Scientist: The target is a collagen triple helix repeat-containing protein from Flavobacterium.

Target sequence: MKNRLLPLFVVLASYSAYSQVGVGTKTPHSSAQLDVSAQNKGVLIPNVPLTSLTDNVTIKNAKESLLVFNTTNNSLITPGYYYWYDNRWNRIAAAGDGTTGKDGKSAYEVWTEIPGNEGKPVTDFINSLKGDKGDKGEVGIAGMSGT

Starting minibinder: DEEFKKFLEKVKNSEMKQLLSNLYEEVKKENLSKEEFYEKLYIFYKEAALGFSYKDPNISKEKFKKKVEEGLKKLGSEDKGSAIIIAAMLLNAQ

The two are predicted to dock like this:
């Protein structure tokens, strides 16, 4: 009877190794290691001041799928939820956000689809932004003025 | 200045629109030398290319600067807003 505590210890260790965590539920879904259930609460994800989309200094050795909320708002990164994958921070986009014009086209690509603009270089597009004389009632292009 | 605002209105990606707007405001507020401006512009280009998975994130600073300067010369402009527009178009043309 030397090891009568061993069976109890083995059972406790086995239970601990298998545990799920339910927050607000006694019956966590079998596919969730963490199951959070609430009608008027959420999960706060750590707020992190990332410096850029390739920042590997603020969080060293980030694991793929690591989730943060970035608070920095500058020319390199904007506030939002990001996950680490492919050596960069990938933004979790909201519905309606993204690359869509028609099929994810840039403003230039859409402009080149207008009859008369096909094949024109990007510098022609940029020049069109300078206030088309016809759009502003300039003398040389008055027939193109909309108002 | 109005040229940049018109361009910005045509940008459909809301994240890119905000990044471009932030870049323009930073450049207007900072008293950057030409060298400092092109360094900032290159960092913006490279980070956006990597972050949005665009084609050629490995363009050298020298080649990038030449492409922007070629675009500015064709426009007859030294305007920083025009340079930002050219950089944004280079991101999509690759």
């Amino acid at each position: 009877m030397k090891n009568r505590l061993l069976p109890l210890f083995v059972v406790l260790a086995s239970y601990s190794a298998y545990s799920q965590v339910g927050v607000g539920t006694k019956t966590p879904h079998s596919s969730a290691q963490l199951d959070v259930s609430a009608q008027n609460k959420g999960v706060l994800i750590p707020n992190v001041p990332l410096t850029s989309l390739t920042d590997n200094v603020t969080i060293k050795n980030a694991k793929e799928s690591l989730l943060v909320f970035n608070t920095t708002n500058n020319s390199l990164i904007t506030p939002g939820y990001y996950y680490w994958y492919d050596n960069r921070w990938n933004r979790i986009a909201a519905a309606g956000d993204g690359t869509t014009g028609k099929d994810g086209k840039s403003a230039y690509e859409v402009w080149t689809e207008i009859p008369g603009n096909e094949g024109k270089p990007v510098t022609d597009f940029i020049n069109s932004l300078k206030g088309d004389k016809g759009d502003k009632g300039e003398v040389g292009i008055a027939g193109m003025s909309g108002t | 200045d109005e040229e940049f605002k018109k361009f910005l209105e045509k940008v459909k990606n809301s994240e890119m629109k905000q990044l471009l707007s932030n870049l323009y405001e930073e450049v207007k507020k900072e008293n950057l030398s030409k060298e400092e401006f092109y360094e900032k512009l290159y960092i913006f280009y490279k980070e956006a290319a990597l972050g949005f998975s665009y084609k050629d994130p490995n363009i050298s600073k020298e080649k990038f600067k030449k492409k922007v300067e070629e675009g500015l010369k064709k426009l007859g402009s030294e305007d920083k807003g025009s340079a930002i527009i050219i950089a944004a178009m280079l991101l999509n043309a690759q």

Colleague: The structures and outcomes we discuss come from a structural model, so they are plausible predictions that no measurement has verified.

Scientist: Round one changes the binder's phenylalanine 44 to methionine. What happens?

Colleague: It is predicted to bind far worse. Phe44, in helix 3, rests against the target's Ser75, whereas the methionine variant has no reliable placement on the target. A rigid ring may support this patch better than a flexible chain.

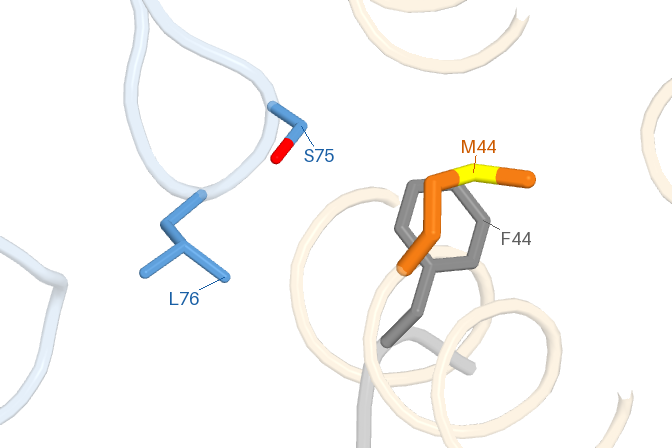
Phenylalanine 44 to methionine near the target's Ser75 and Leu76, with the old side chain gray, the new one orange and target residues blue. Only one of the repeated predictions is pictured each time, with dashes for its possible hydrogen bonds; some don't hold up in repeat predictions, and the text doesn't count them.

Scientist: What about leucine 75 to phenylalanine, in the binder's helix 4?

Colleague: The modelled interaction hardly changes. Leucine touches the target's Ile126 and makes a backbone hydrogen bond to Lys130. Phenylalanine holds no lasting contact and the binder shifts, so those contacts seem dispensable here.

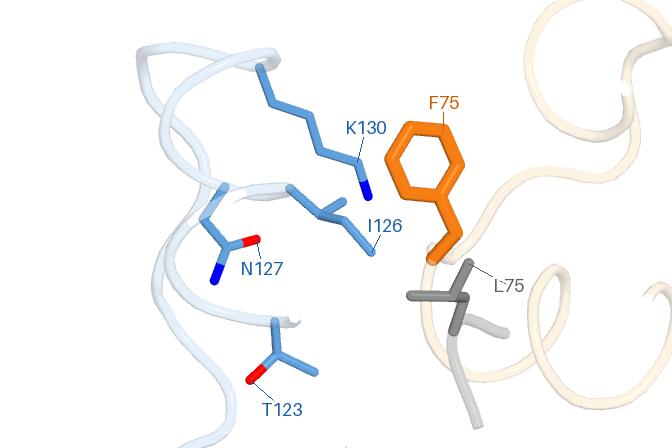
Leucine 75 to phenylalanine, with the target's Ile126 and Lys130.

Scientist: And asparagine 92 to glutamine, in the binder's tail?

Colleague: It is about level by the score. The longer amide keeps the contact with the target's Ser106 and adds Ile141, Ala142 and Gly143. However, the binder moves and its Lys10 leaves the target's Phe125, so gains and losses may cancel.

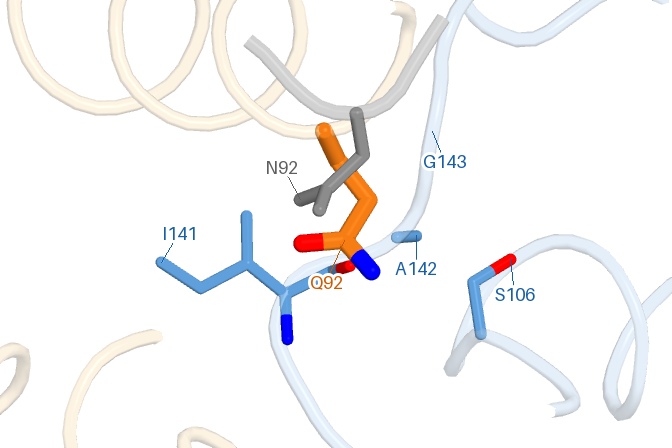
Asparagine 92 to glutamine, with the target's Ser106, Ile141, Ala142 and Gly143.

Scientist: How does lysine 10 to tyrosine fare, in helix 1?

Colleague: That is predicted to bind better, and it becomes the incumbent. Lysine lies against the target's Phe125 and Leu129, while tyrosine reaches Ala107, Val110, Trp111, Ile114 and Phe125. A broad aromatic ring probably covers this nonpolar patch better than a slender, charged side chain, enough to outweigh contacts lost by the binder's Lys74, Ile85 and Met89.

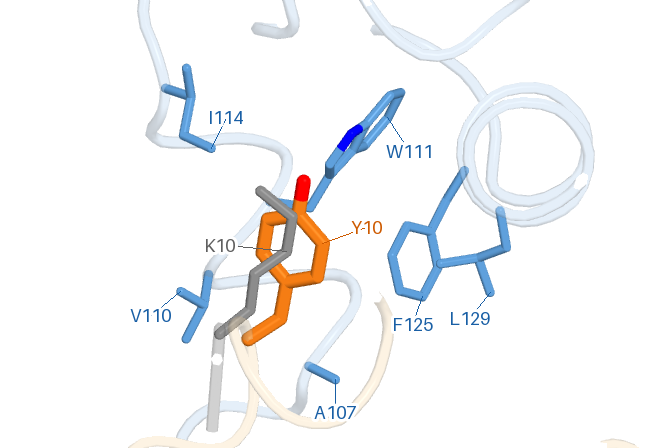
Lysine 10 to tyrosine, with the target's Ala107, Val110, Trp111, Ile114 and Phe125.

Scientist: With Tyr10 in place, what does phenylalanine 7 to valine do, one helical turn away?

Colleague: The modelled interaction gets much weaker. Phe7 meets the target's Ala107, Phe125 and Leu129, but valine reaches only Leu129. The binder repositions, and its Tyr10 loses the target's Trp111 and Ile114. This suggests that the two rings work together to seat helix 1.

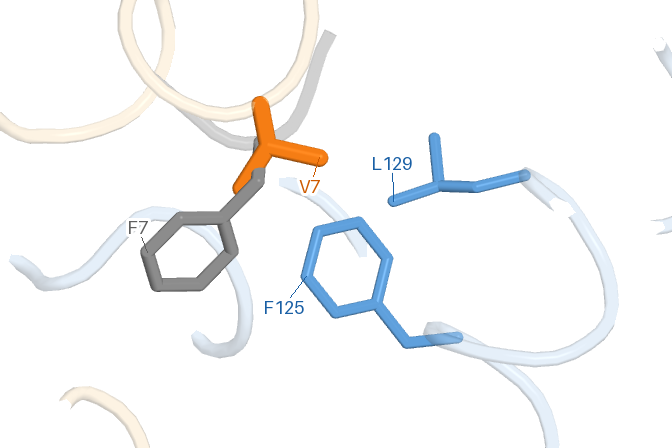
Phenylalanine 7 to valine, with the target's Phe125 and Leu129 and the old binder overlaid on the new pose.

Scientist: Take glycine 51 to asparagine, in helix 3.

Colleague: The variant is far inferior by the score. Glycine's backbone hydrogen-bonds to the target's Arg88, whereas asparagine leans on Leu53 instead. The binder shifts, and its Glu47 loses the target's Ser52. Having no side chain may be what lets the backbone approach so closely.

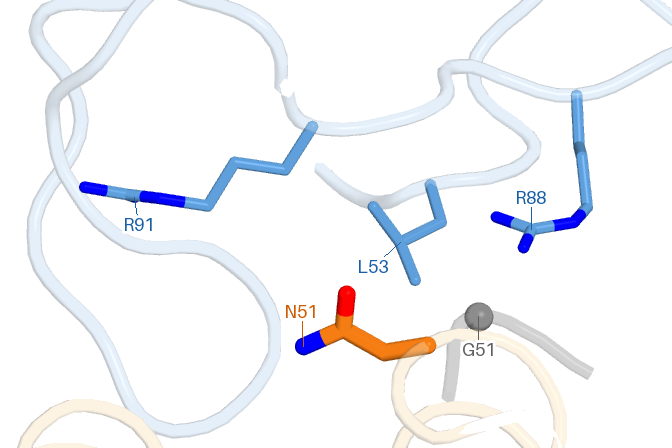
Glycine 51 to asparagine, with the target's Leu53, Arg88 and Arg91.

Scientist: What comes of lysine 40 to tyrosine, in the same helix?

Colleague: Predicted binding is much worse. Lysine only grazes the target's Ser75, yet with tyrosine no convincing complex emerges. So light a contact doesn't explain the loss, though the ring might crowd that target loop.

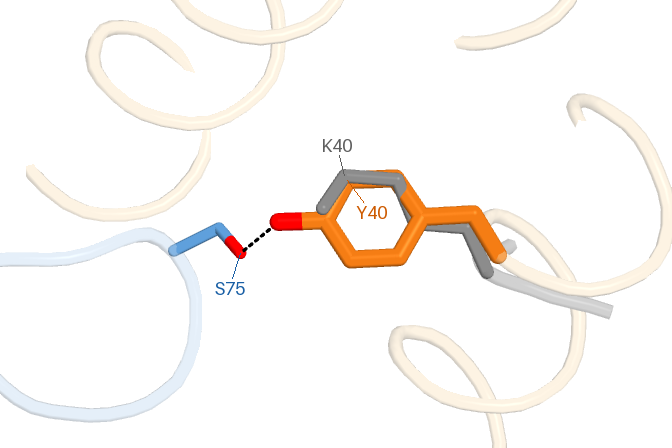
Lysine 40 to tyrosine, with the target's Ser75.

Scientist: And asparagine 13 to tyrosine, in the loop after helix 1?

Colleague: It is predicted to bind about as well as the incumbent. Asparagine skims the target's Gly98, Thr99 and Thr100, and tyrosine settles against all three, while the binder's Glu26 stops packing against the target's Ser75. These small residues probably offer a ring little nonpolar surface to bury.

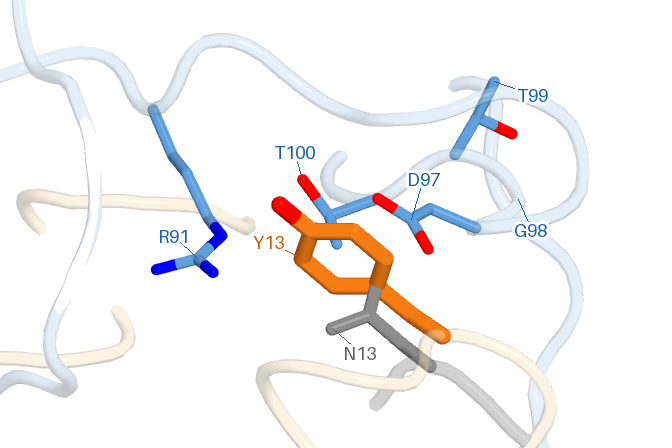
Asparagine 13 to tyrosine, with the target's Gly98, Thr99 and Thr100.

Scientist: Suppose we change glutamate 47 to tyrosine, in helix 3.

Colleague: The modelled interaction weakens sharply. Glutamate hydrogen-bonds to the target's Ser52 and Thr54, including the threonine's backbone, and touches Leu76. The tyrosine variant finds no dependable pose. A bulky ring likely cannot fit where a smaller polar group meets these partners.

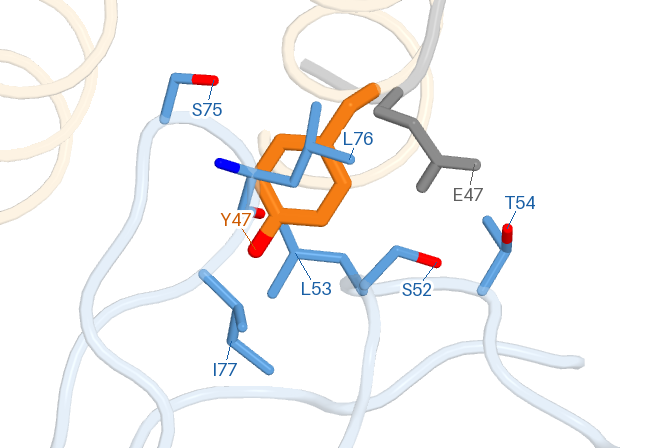
Glutamate 47 to tyrosine, overlaid on the earlier design's pose, with the target's Ser52, Thr54 and Leu76.

Scientist: How about glycine 76 to aspartate, in the loop after helix 4?

Colleague: The score is essentially unchanged. Glycine brushes the target's Lys130, but aspartate forms no persistent contact, despite their opposite charges. A nearby lysine doesn't guarantee a salt bridge.

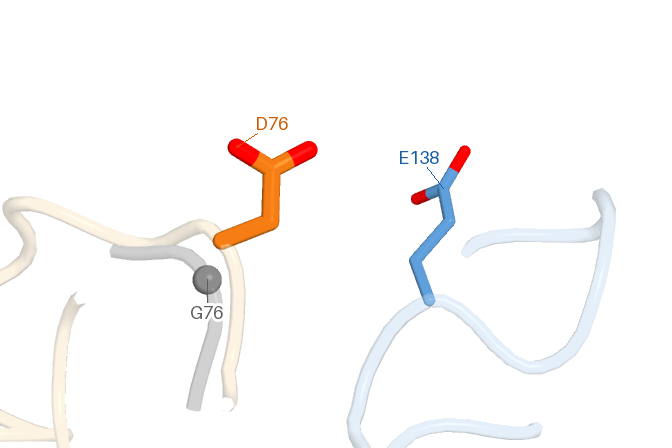
Glycine 76 to aspartate, with the target's Glu138.

Scientist: What follows from tyrosine 54 to proline, in the loop after helix 3?

Colleague: The modelled interaction gets stronger, so this is the new incumbent, retaining Tyr10. Tyr54 lies against the target's Gly101, while proline has no stable contact. Elsewhere, the binder's Asn13 gains a hydrogen bond to the backbone of the target's Asp97, and the binder's Glu15 regains a salt bridge with the target's Arg91. The binder's Glu47 trades the target's Ser52 for the Leu53 backbone.

Proline restricts the backbone and may help indirectly by shaping the loop. The contacts alone don't settle it, since some of the same changes accompany the much poorer Asn51 variant.

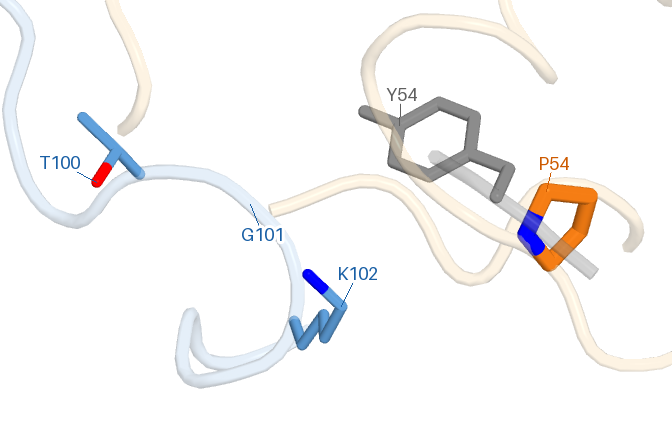
Tyrosine 54 to proline, with the target's Thr100, Gly101 and Lys102.

Scientist: On that background, what about glutamate 35 to leucine, early in helix 3?

Colleague: It is inferior by the score. Glutamate only just reaches the target's Thr147, and leucine has no regular partner. The bonds from the binder's Asn13 and Glu15 to the target's Asp97 and Arg91 also disappear, so the cost may be indirect.

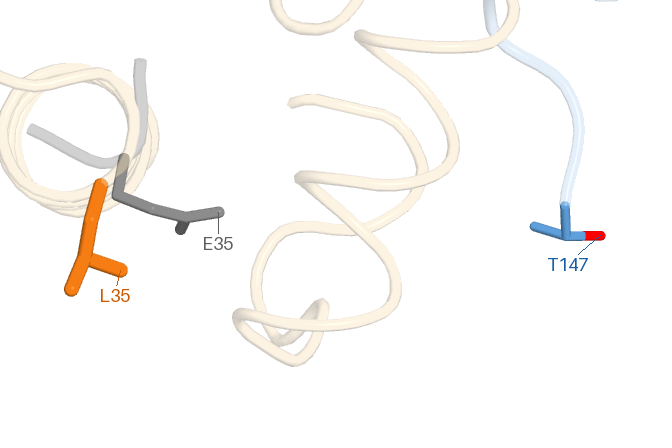
Glutamate 35 to leucine, with the target's Thr147.

Scientist: And aspartate 1 to threonine, at the binder's N-terminus?

Colleague: Predicted binding stays much the same. Aspartate has no consistent contact, and threonine merely brushes the target's Glu138. The binder's Ser14 loses a hydrogen bond to the target's Asp97, with little apparent cost.

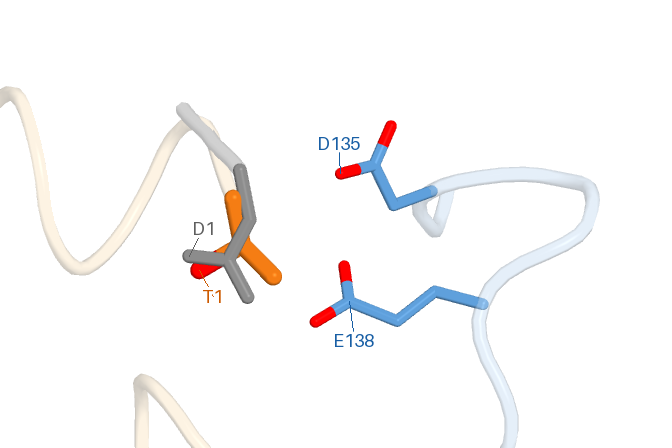
Aspartate 1 to threonine, with the target's Asp135 and Glu138.

Scientist: What does lysine 6 to tryptophan do, in helix 1?

Colleague: It is predicted to bind far worse. Lysine lies along the target's Leu129, which tryptophan scarcely touches. The pose moves, and the binder's Phe7, Tyr10 and Lys12 lose the target's Ala107, Ile114 and Val110, respectively. The large ring seems to unseat the helix.

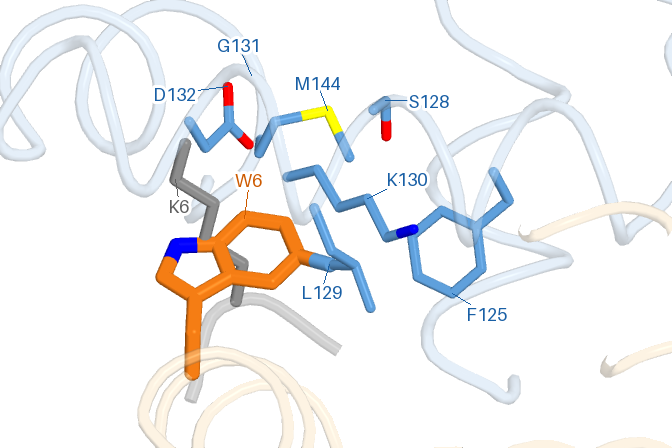
Lysine 6 to tryptophan, with the target's Phe125, Ser128, Leu129 and Lys130.

Scientist: How does lysine 74 to methionine compare, in helix 4?

Colleague: The modelled interaction is about equal. Lysine makes glancing contact with the target's Ile126 and Lys130, and nonpolar methionine sits more firmly on Ile126. That may be offset by the binder's Asn13 losing its bond to the target's Asp97, and the binder's Leu75 no longer packing against Lys130.

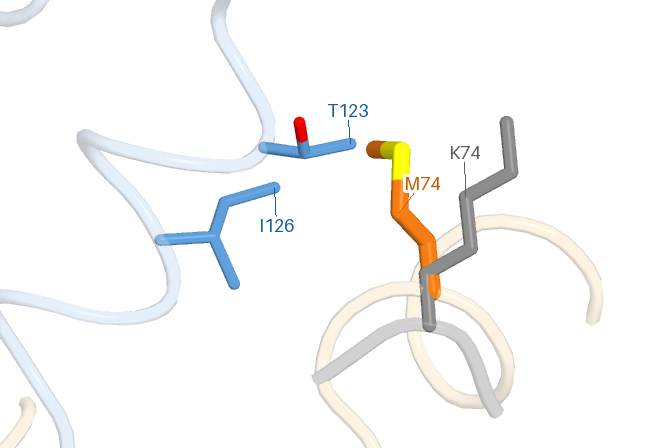
Lysine 74 to methionine, with the target's Thr123 and Ile126.

Scientist: And glutamate 47 to asparagine, in helix 3?

Colleague: It is roughly tied by the score. Glutamate now hydrogen-bonds to the target's Thr54 and the Leu53 backbone. Asparagine bonds to the backbones of Leu53 and Leu76 and rests against both residues. Considering tyrosine's result too, modest size and hydrogen bonding seem to matter more here than charge.

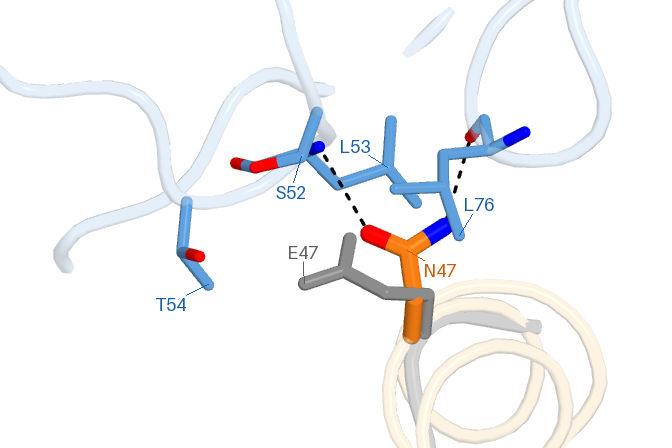
Glutamate 47 to asparagine, with the target's Leu53, Thr54 and Leu76.

Scientist: Which design comes out best overall?

Colleague: The incumbent with two mutations, lysine 10 to tyrosine and tyrosine 54 to proline. It is predicted to bind far better than the starting design, with a confidently modelled interface.

Final sequence: DEEFKKFLEYVKNSEMKQLLSNLYEEVKKENLSKEEFYEKLYIFYKEAALGFSPKDPNISKEKFKKKVEEGLKKLGSEDKGSAIIIAAMLLNAQ

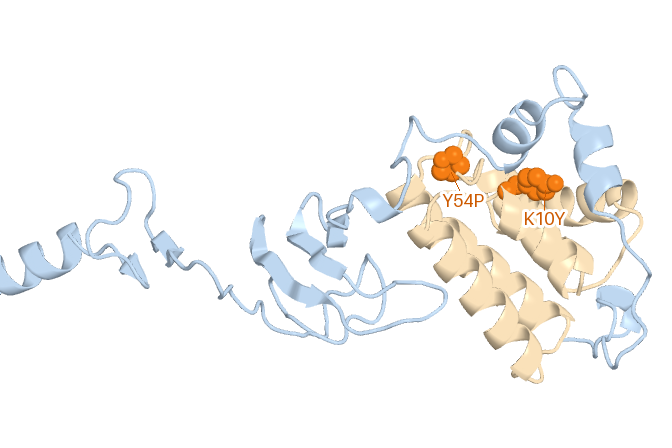
The final complex, with the target pale blue, the binder pale orange and the changed side chains, Tyr10 and Pro54, as orange spheres.

Scientist: So what does this target want from a binder?

Colleague: The predictions favor aromatic rings at binder positions 7 and 10, covering the target's nonpolar patch around Trp111, Phe125 and Leu129, with slender Lys6 alongside. Around the target's Leu53, Ser75 and Leu76, they favor the binder's Phe44, a modest hydrogen-bonding side chain at 47 and glycine at 51, followed by proline at 54.

The binder's helix 2 supplies further modelled contacts, although no round mutates it. Its Ser14, Glu15, Asn22 and Glu26 make polar bonds to the target's Asp97, Arg91, Asn73 and Ser75, respectively, while its Leu19 covers target residues 75 to 78.

The predictions argue against bulky rings at binder positions 6, 40 and 47, valine at 7, leucine at 35, methionine at 44 and asparagine at 51. Extra contacts at positions 13, 74 and 92 bring no clear predicted gain.